# Mutations in a minibinder against small ribosomal subunit protein uS9

The target was small ribosomal subunit protein uS9.

Target sequence: MSVAKKHKDTSSFYATGRRKSSVARVWLFPDGKDILINNAKMDQYLPRENHRMLVREPLEVTNTVDRFGVKALVKGGGLSGQTGAVQLGISRALVSFDQEFRSILRKNGLLTRDPRKKERKKYGRKKARRSYQYTKR

Starting binder sequence: DEDEDESEEELEELYEMIRERYRNVREALREAEEKGASEETIETLRRRVRRIRRFERQVLRRLERARRRQ

In silico complex, binder last:
Amino acid sequence: MSVAKKHKDTSSFYATGRRKSSVARVWLFPDGKDILINNAKMDQYLPRENHRMLVREPLEVTNTVDRFGVKALVKGGGLSGQTGAVQLGISRALVSFDQEFRSILRKNGLLTRDPRKKERKKYGRKKARRSYQYTKR
Amino acid sequence: DEDEDESEEELEELYEMIRERYRNVREALREAEEKGASEETIETLRRRVRRIRRFERQVLRRLERARRRQ
Repeated sequence: MSVAKKHKDTSSFYATGRRKSSVARVWLFPDGKDILINNAKMDQYLPRENHRMLVREPLEVTNTVDRFGVKALVKGGGLSGQTGAVQLGISRALVSFDQEFRSILRKNGLLTRDPRKKERKKYGRKKARRSYQYTKR
Repeated sequence: DEDEDESEEELEELYEMIRERYRNVREALREAEEKGASEETIETLRRRVRRIRRFERQVLRRLERARRRQ
């Protein structure tokens, strides 16, 4: 298949991601080029470039920006939480595509998700990016 | 640049996320420098660090304005 004019589910790589109360379901399509969030183009769903940068970062770190289209269905929380959930989902889907991406994504903090509640606001917990030293899963 | 911003909580969350990204990219740059990575690789990482730092400052300014208005 030369161009991703349409997507086929059988060639997608799926994962989920969570951040705070946001949950994202993410599919990567090797022949696609667009990033769709909740059936809207990313530029329309996330008008701030800061959010868009965060979504693209797993693809940039793995040098796969031009190799995948992304579809994400996200719910819960606000746009920032949803952005983080999508970001984690993309990272996990990339690992599903190629396990060797795990190392670089982990080094860049794109695979570490703390199952405990991270801070809901920064006044409460400053170290929410780290879980406990023993459980890094 | 005076959009209806998300709530103060949304801007705080965005700021936290961008700070986390900044720390991680800086660490990647430091590791690349220690391993003697190519100058091209190091310059690419330095550009990413500068871009993320610029976004961090933009978000911080918006957060400070939101706190003064509300």

Every structure and effect reported here rests on a computational prediction of the interface, not on measurement.

## Candidate 1: E10A

Binder E10, in helix 1, lay against target G78 and hydrogen-bonded to the backbone of L79 and S80 and to the S80 side chain. Its mutation to alanine was predicted to destabilize the complex severely, and no reliable binding pose emerged. Alanine has no side-chain acceptors, so the loss of hydrogen bonds was the likely cause.

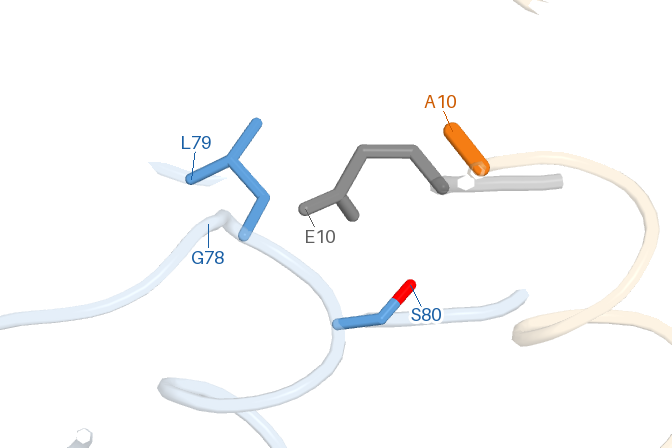
E10A beside target G78, L79 and S80, with the old side chain in gray, the new one in orange and target residues in blue. Dashes in these pictures mark polar contacts in a single prediction; some don't hold up in repeat predictions, and the text doesn't count them.

## Candidate 2: E6R+E12L

In helix 1, binder E6 formed a salt bridge with target R48, while E12 had no steady partner. The candidate greatly underperformed the incumbent in silico and could not be placed with confidence. An arginine facing target R48 may have been repelled, although the two mutations were not separated.

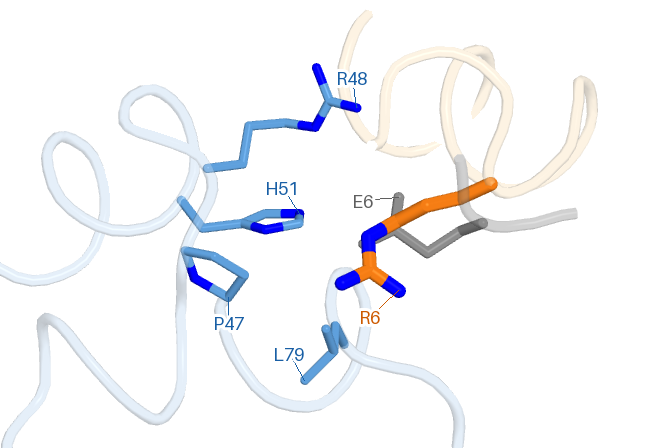
E6R with target P47, R48, H51 and L79.

## Candidate 3: R21T

Binder R21 reached from helix 1 to target L54, E57 and L110, pairing with the charge of E57 and hydrogen-bonding to the N108 backbone. Threonine left predicted stability about the same and was not adopted. It retained only contact with E57, so the arginine's other interactions apparently mattered less than their extent suggested.

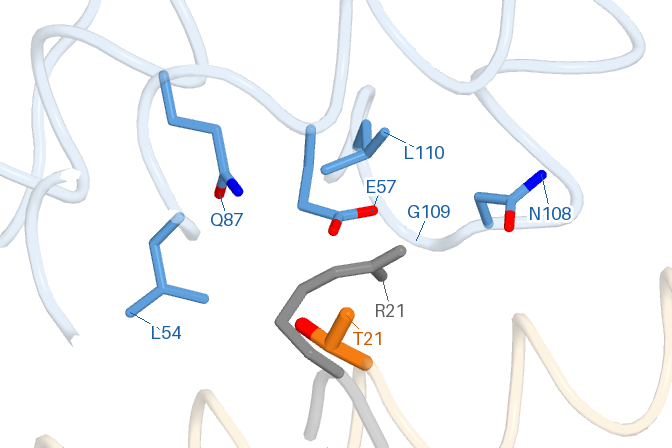
R21T with target residues including L54, E57, N108 and L110.

## Candidate 4: N24T

Binder N24, in helix 1, rested against target G109. With threonine there, the candidate performed much like the incumbent in silico, and the incumbent stayed. T24 touched the same glycine, suggesting that either small polar side chain could serve.

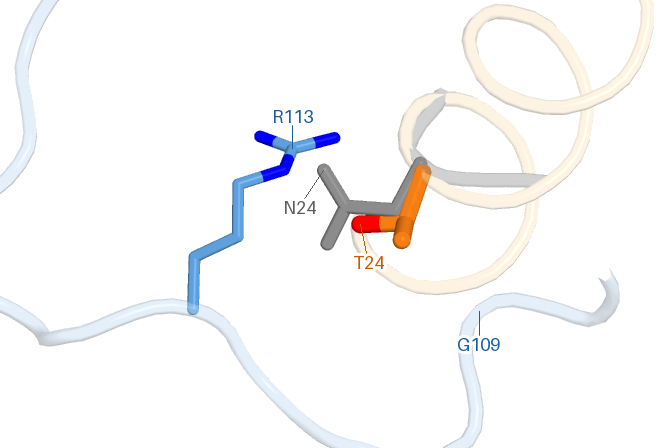
N24T near target G109 and R113, with the old binder laid onto the new pose.

## Candidate 5: E10D+E13G

Two glutamates of binder helix 1 changed together: E10, which hydrogen-bonded to target L79 and S80, and E13, which formed a salt bridge with target R19 and touched K20 and S80. The pair was predicted to destabilize the complex, and the pose became uncertain. Glycine removes a charge and can loosen a helix, but this candidate alone could not show which mutation was responsible.

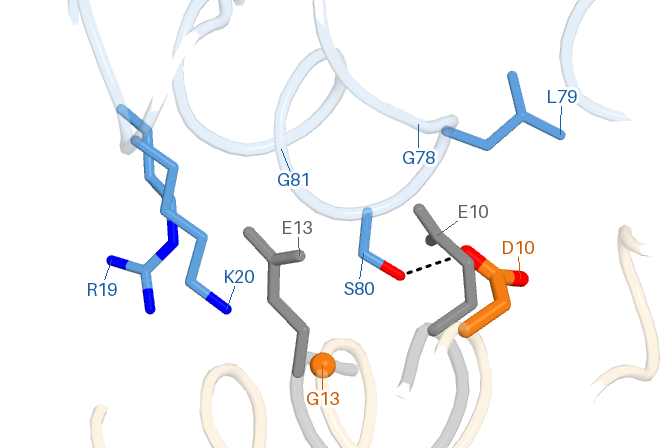
E10D+E13G with target R19, K20 and G78 through G81.

## Candidate 6: E12Q+E13K

These mutations neutralized binder E12, which made no lasting contact, and reversed the charge of E13, the partner of target R19. In silico, the candidate underperformed by a wide margin. No dependable pose was found, plausibly because lysine brought a positive charge toward target R19 and K20.

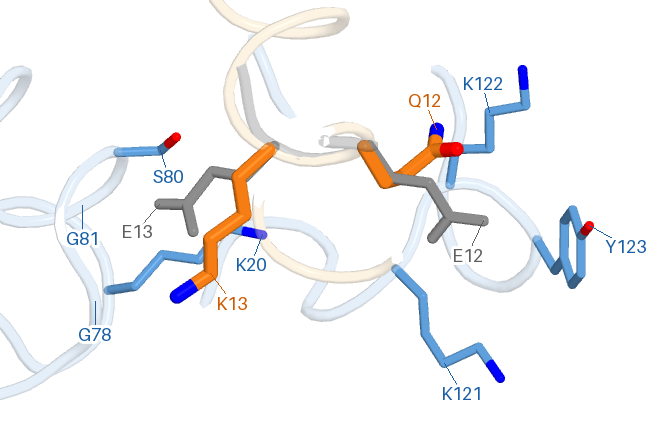
E12Q+E13K laid onto the earlier design's pose, with target residues including K20, S80 and K122.

## Candidate 7: E31K+R48F

Binder E31, in helix 1, grazed target K107, and binder R48, in helix 2, formed a salt bridge with target E57. Mutating both was predicted to destabilize the complex greatly, leaving the new contacts unresolved. Repulsion between lysines, loss of the salt bridge, or both could have been responsible.

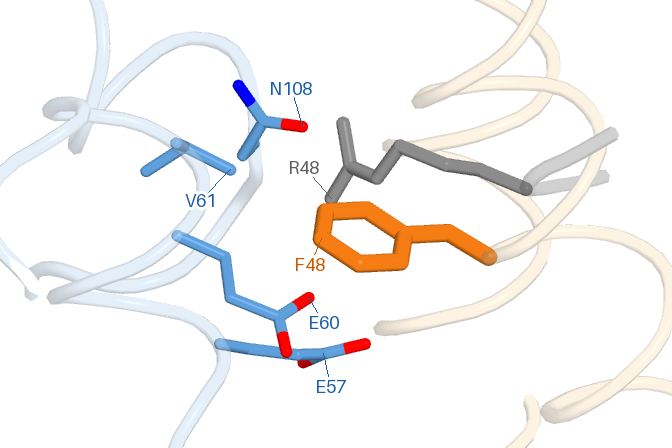
Binder R48F with target E57, E60, V61 and N108.

## Candidate 8: E13Q

Binder E13, paired with target R19, was exchanged for an amide of similar size. This candidate fell far below the incumbent in silico and gave no trustworthy pose. Because glutamine preserves shape and can still form hydrogen bonds, the result pointed to negative charge as the property needed at position 13.

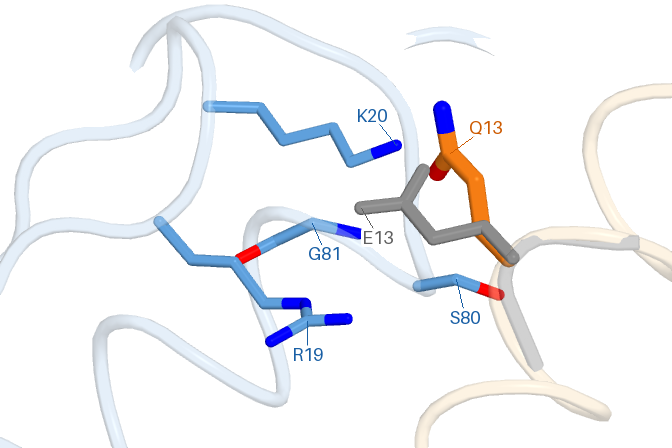
E13Q laid onto the earlier design's pose, with target R19, K20, S80 and G81.

## Candidate 9: E13R+F55Y

Arginine replaced binder E13 opposite target R19, while tyrosine replaced binder F55, a helix 2 residue lying against target E49, N50 and M53. A large destabilization was predicted, and the binder had no well-defined placement. Charge reversal at position 13 could have sufficed, so the effect of the tyrosine remained unknown.

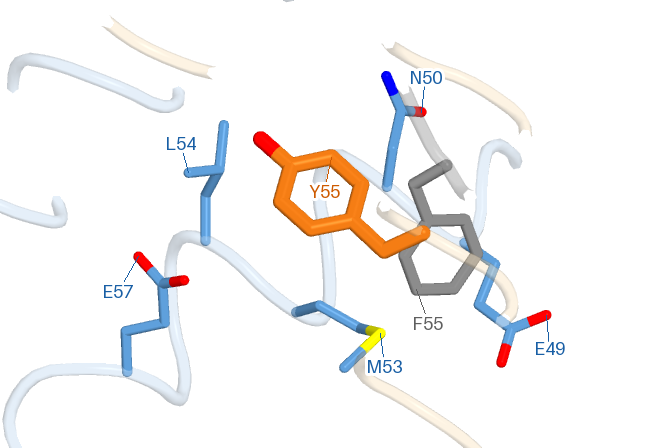
F55Y with target E49, N50, M53, L54 and E57.

## Candidate 10: E10D

Binder E10, which touched target G78 and hydrogen-bonded to L79 and S80, was shortened by one methylene group. The candidate outperformed the starting design in silico and became the incumbent.

D10 kept the hydrogen bonds while giving up contact with G78. Target L79 and S80 begin a helix, where exposed backbone amides commonly suit a carboxylate, and the shorter acid may have reached them at less cost in flexibility. The result also implicated E13G in the loss seen with candidate 5.

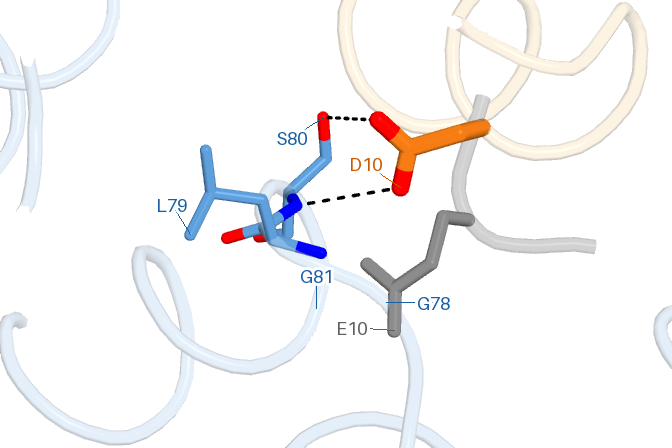
E10D with target G78, L79, S80 and G81.

## Candidate 11: E31K

In the new incumbent, binder E31 formed a salt bridge with target K107. Reversing its charge made little difference to predicted stability, and the mutation was not kept. K31 had no steady partner, while binder N24 traded contact with target G109 for a hydrogen bond to the N108 backbone. The salt bridge thus seemed dispensable, making R48F the likelier problem in candidate 7, although the background differed.

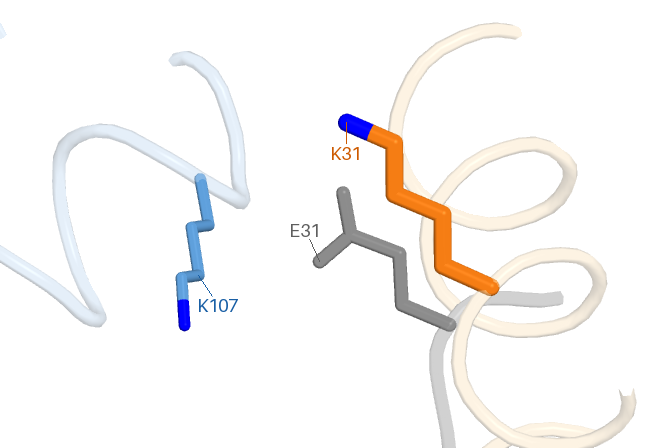
E31K with target K107.

## Candidate 12: F55L

Leucine replaced binder F55, whose ring lay over target E49, N50 and M53. The candidate underperformed the incumbent in silico. L55 still met E49 and M53 but no longer reached N50; other losses included binder M17's contact with target T83 and binder E20's salt bridge to target R19. In this background, the smaller side chain may have covered the target helix less well.

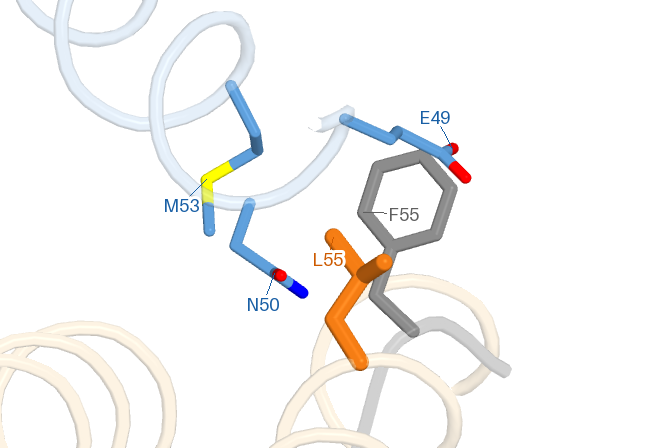
F55L with target E49, N50 and M53.

## Candidate 13: I18L

Binder I18, in helix 1, only brushed target N50 and L54. Its isomer leucine was predicted to stabilize the complex and was carried forward. L18 settled against target L54, although binder R62 lost a hydrogen bond to target N50. Moving the side-chain branch farther from the backbone probably improved the hydrophobic fit, and leucine also tends to favor helices.

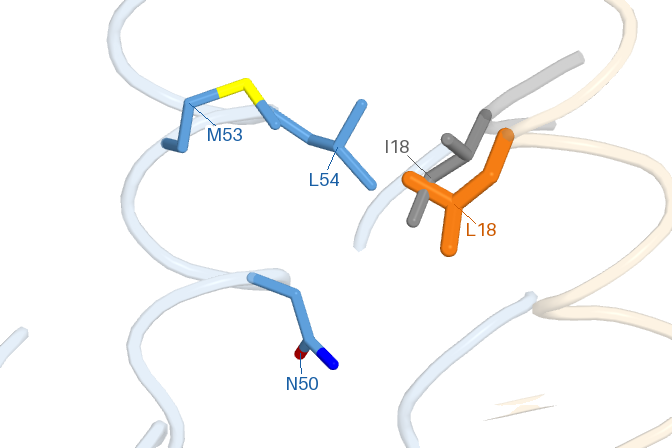
I18L with target N50, M53 and L54.

## Candidate 14: D3N+E20M

Both binder residues formed salt bridges from helix 1, D3 with target R48 and E20 with target R19. Neutralizing them together was predicted to destabilize the complex. N3 made no persistent contact, and M20 met target P115. That nonpolar contact apparently did not make up for the lost charge pairs, though the cost could not be assigned to either mutation.

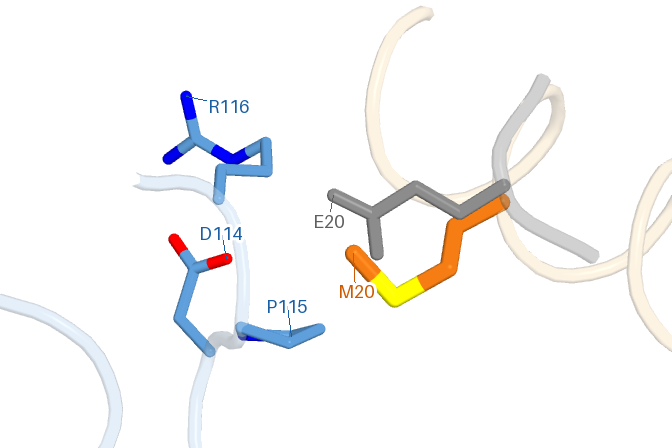
E20M near target D114, P115 and R116, with the old binder laid onto the new pose.

## Candidate 15: E2D+R62W

Binder E2 lay in a loop without a steady partner, while R62, in helix 2, sat close to the like charge of target R48. The candidate outperformed the incumbent in silico, and both mutations were retained.

D2 remained unengaged, but W62 lay against target R48, and target N50 gained a contact with binder L14 and a hydrogen bond from binder Q58. Exchanging repulsion for an aromatic surface suited to arginine was the plausible explanation, although R62W was not tested alone.

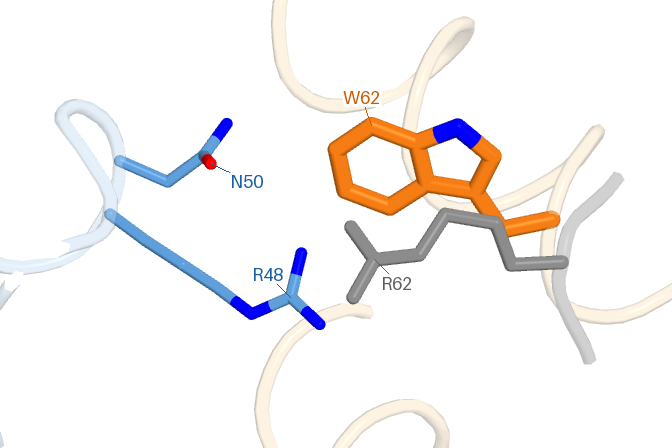
R62W with target R48 and N50.

## Candidate 16: E6L

Binder E6 had no consistent target contact in this incumbent. Its mutation to leucine was predicted to destabilize the complex sharply. L6 touched target R48, H51 and L79, while binder D10 shifted its packing from target S80 to G78. The added contacts did not explain the loss. Since the candidate containing E6R also fared badly, an acid here may have complemented target R48 even without a steady salt bridge.

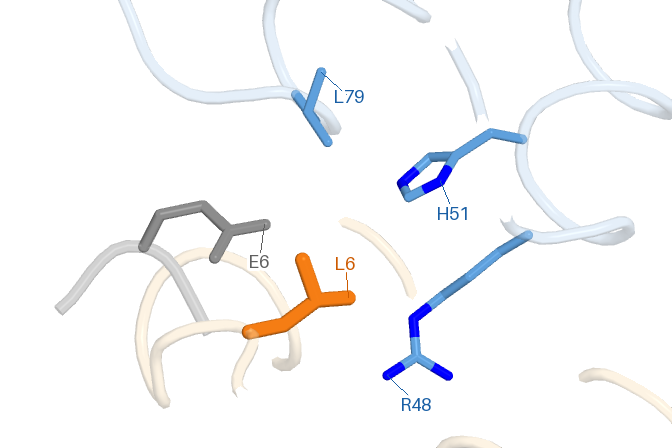
E6L near target R48, H51 and L79, with the old binder laid onto the new pose.

## Candidate 17: A28V+F55L

Binder A28, in helix 1, scarcely reached target K107 and N108, while F55 covered target E49, N50 and M53. Together the mutations were predicted to stabilize the complex, and this candidate became the incumbent.

V28 rested against target K107. L55 kept the phenylalanine's partners and hydrogen-bonded through its backbone to target N50, which binder V59 now touched as well. F55L had underperformed earlier, when it lost N50, so its fit probably depended on context. The difference could have come from A28V, from the mutations adopted in between, or from both.

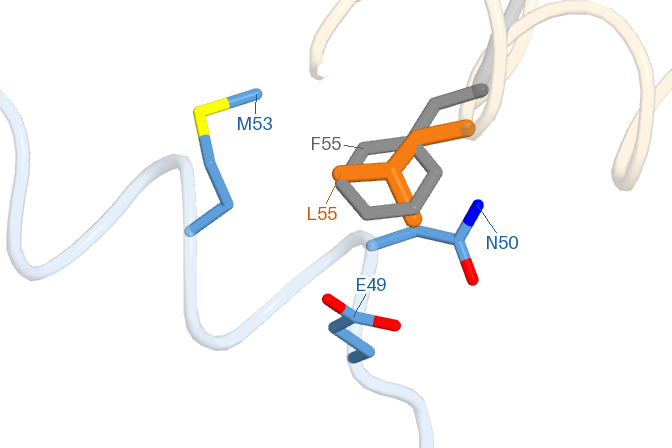
F55L beside target E49, N50 and M53.

## Candidate 18: L18V

Binder L18 now contacted both target N50 and L54. With valine in its place, the candidate underperformed in silico. V18 only skimmed those residues, and binder R51 lost contact with target M53. Like isoleucine, valine branches next to the backbone, supporting the inference that leucine's more distant branch filled this site better.

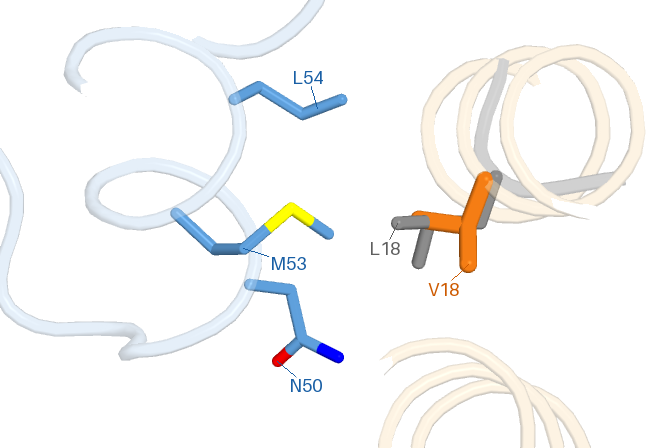
L18V with target N50, M53 and L54.

## Candidate 19: E13D

Binder E13 formed salt bridges with target R19 and K20 and touched S80. Aspartate left predicted stability essentially unchanged, so the incumbent stood. D13 preserved both bridges and added a hydrogen bond to the backbone of target G81, while binder M17 lost contact with target T83. Charge therefore appeared to matter more than length at position 13.

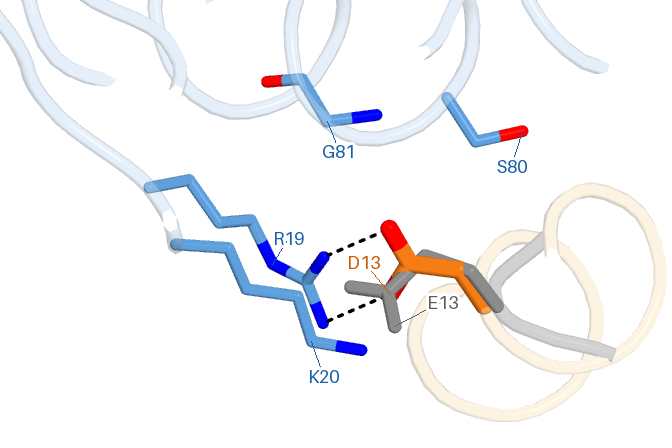
E13D with target R19, K20, S80 and G81.

## The final design: E2D+E10D+I18L+A28V+F55L+R62W

Candidate 17 was the best design overall. It far outperformed the starting binder in silico, and its interface was predicted with confidence.

Final binder sequence: DDDEDESEEDLEELYEMLRERYRNVREVLREAEEKGASEETIETLRRRVRRIRRLERQVLRWLERARRRQ

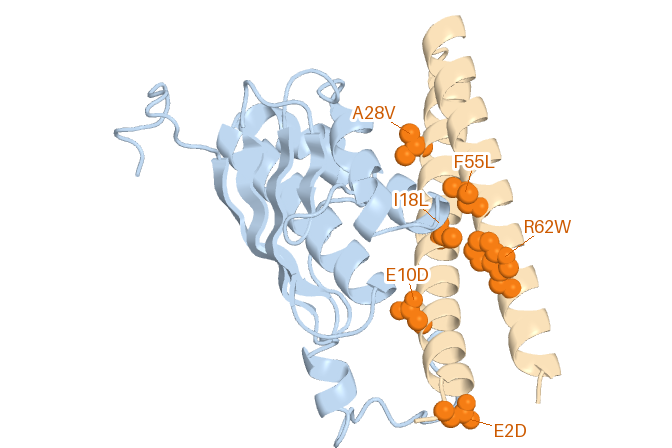
The whole final complex, with the target in pale blue, the binder in pale orange and side chains that differ from the start as orange spheres.

## What the predictions favored in a uS9 binder

The predictions favored two acids on binder helix 1. Position 10 called for a carboxylate, preferably aspartate, to hydrogen-bond to target L79 and S80. Position 13 accepted either glutamate or aspartate opposite target R19 and K20. Beside them, binder L14, M17 and L18 formed a nonpolar face over target N50, H51, L54 and T83. Of these three, only position 18 was varied, and leucine was preferred.

On helix 2, the predictions favored a hydrophobic residue at position 55 that reached target N50 as well as E49 and M53, which leucine did only in the later background. Tryptophan at binder position 62, against target R48, and valine at position 28 of helix 1, against target K107, each belonged to a favorable pair of mutations. Binder positions 21, 24 and 31 tolerated the single mutations tried.

The predictions argued against removing the negative charge at binder position 6, 10 or 13, neutralizing positions 3 and 20 together, or placing a β-branched residue at 18. Less certainly, they disfavored phenylalanine in place of binder R48. Where a mutation traded an acid near the target's basic residues for new nonpolar contacts, the modelled complex was less stable.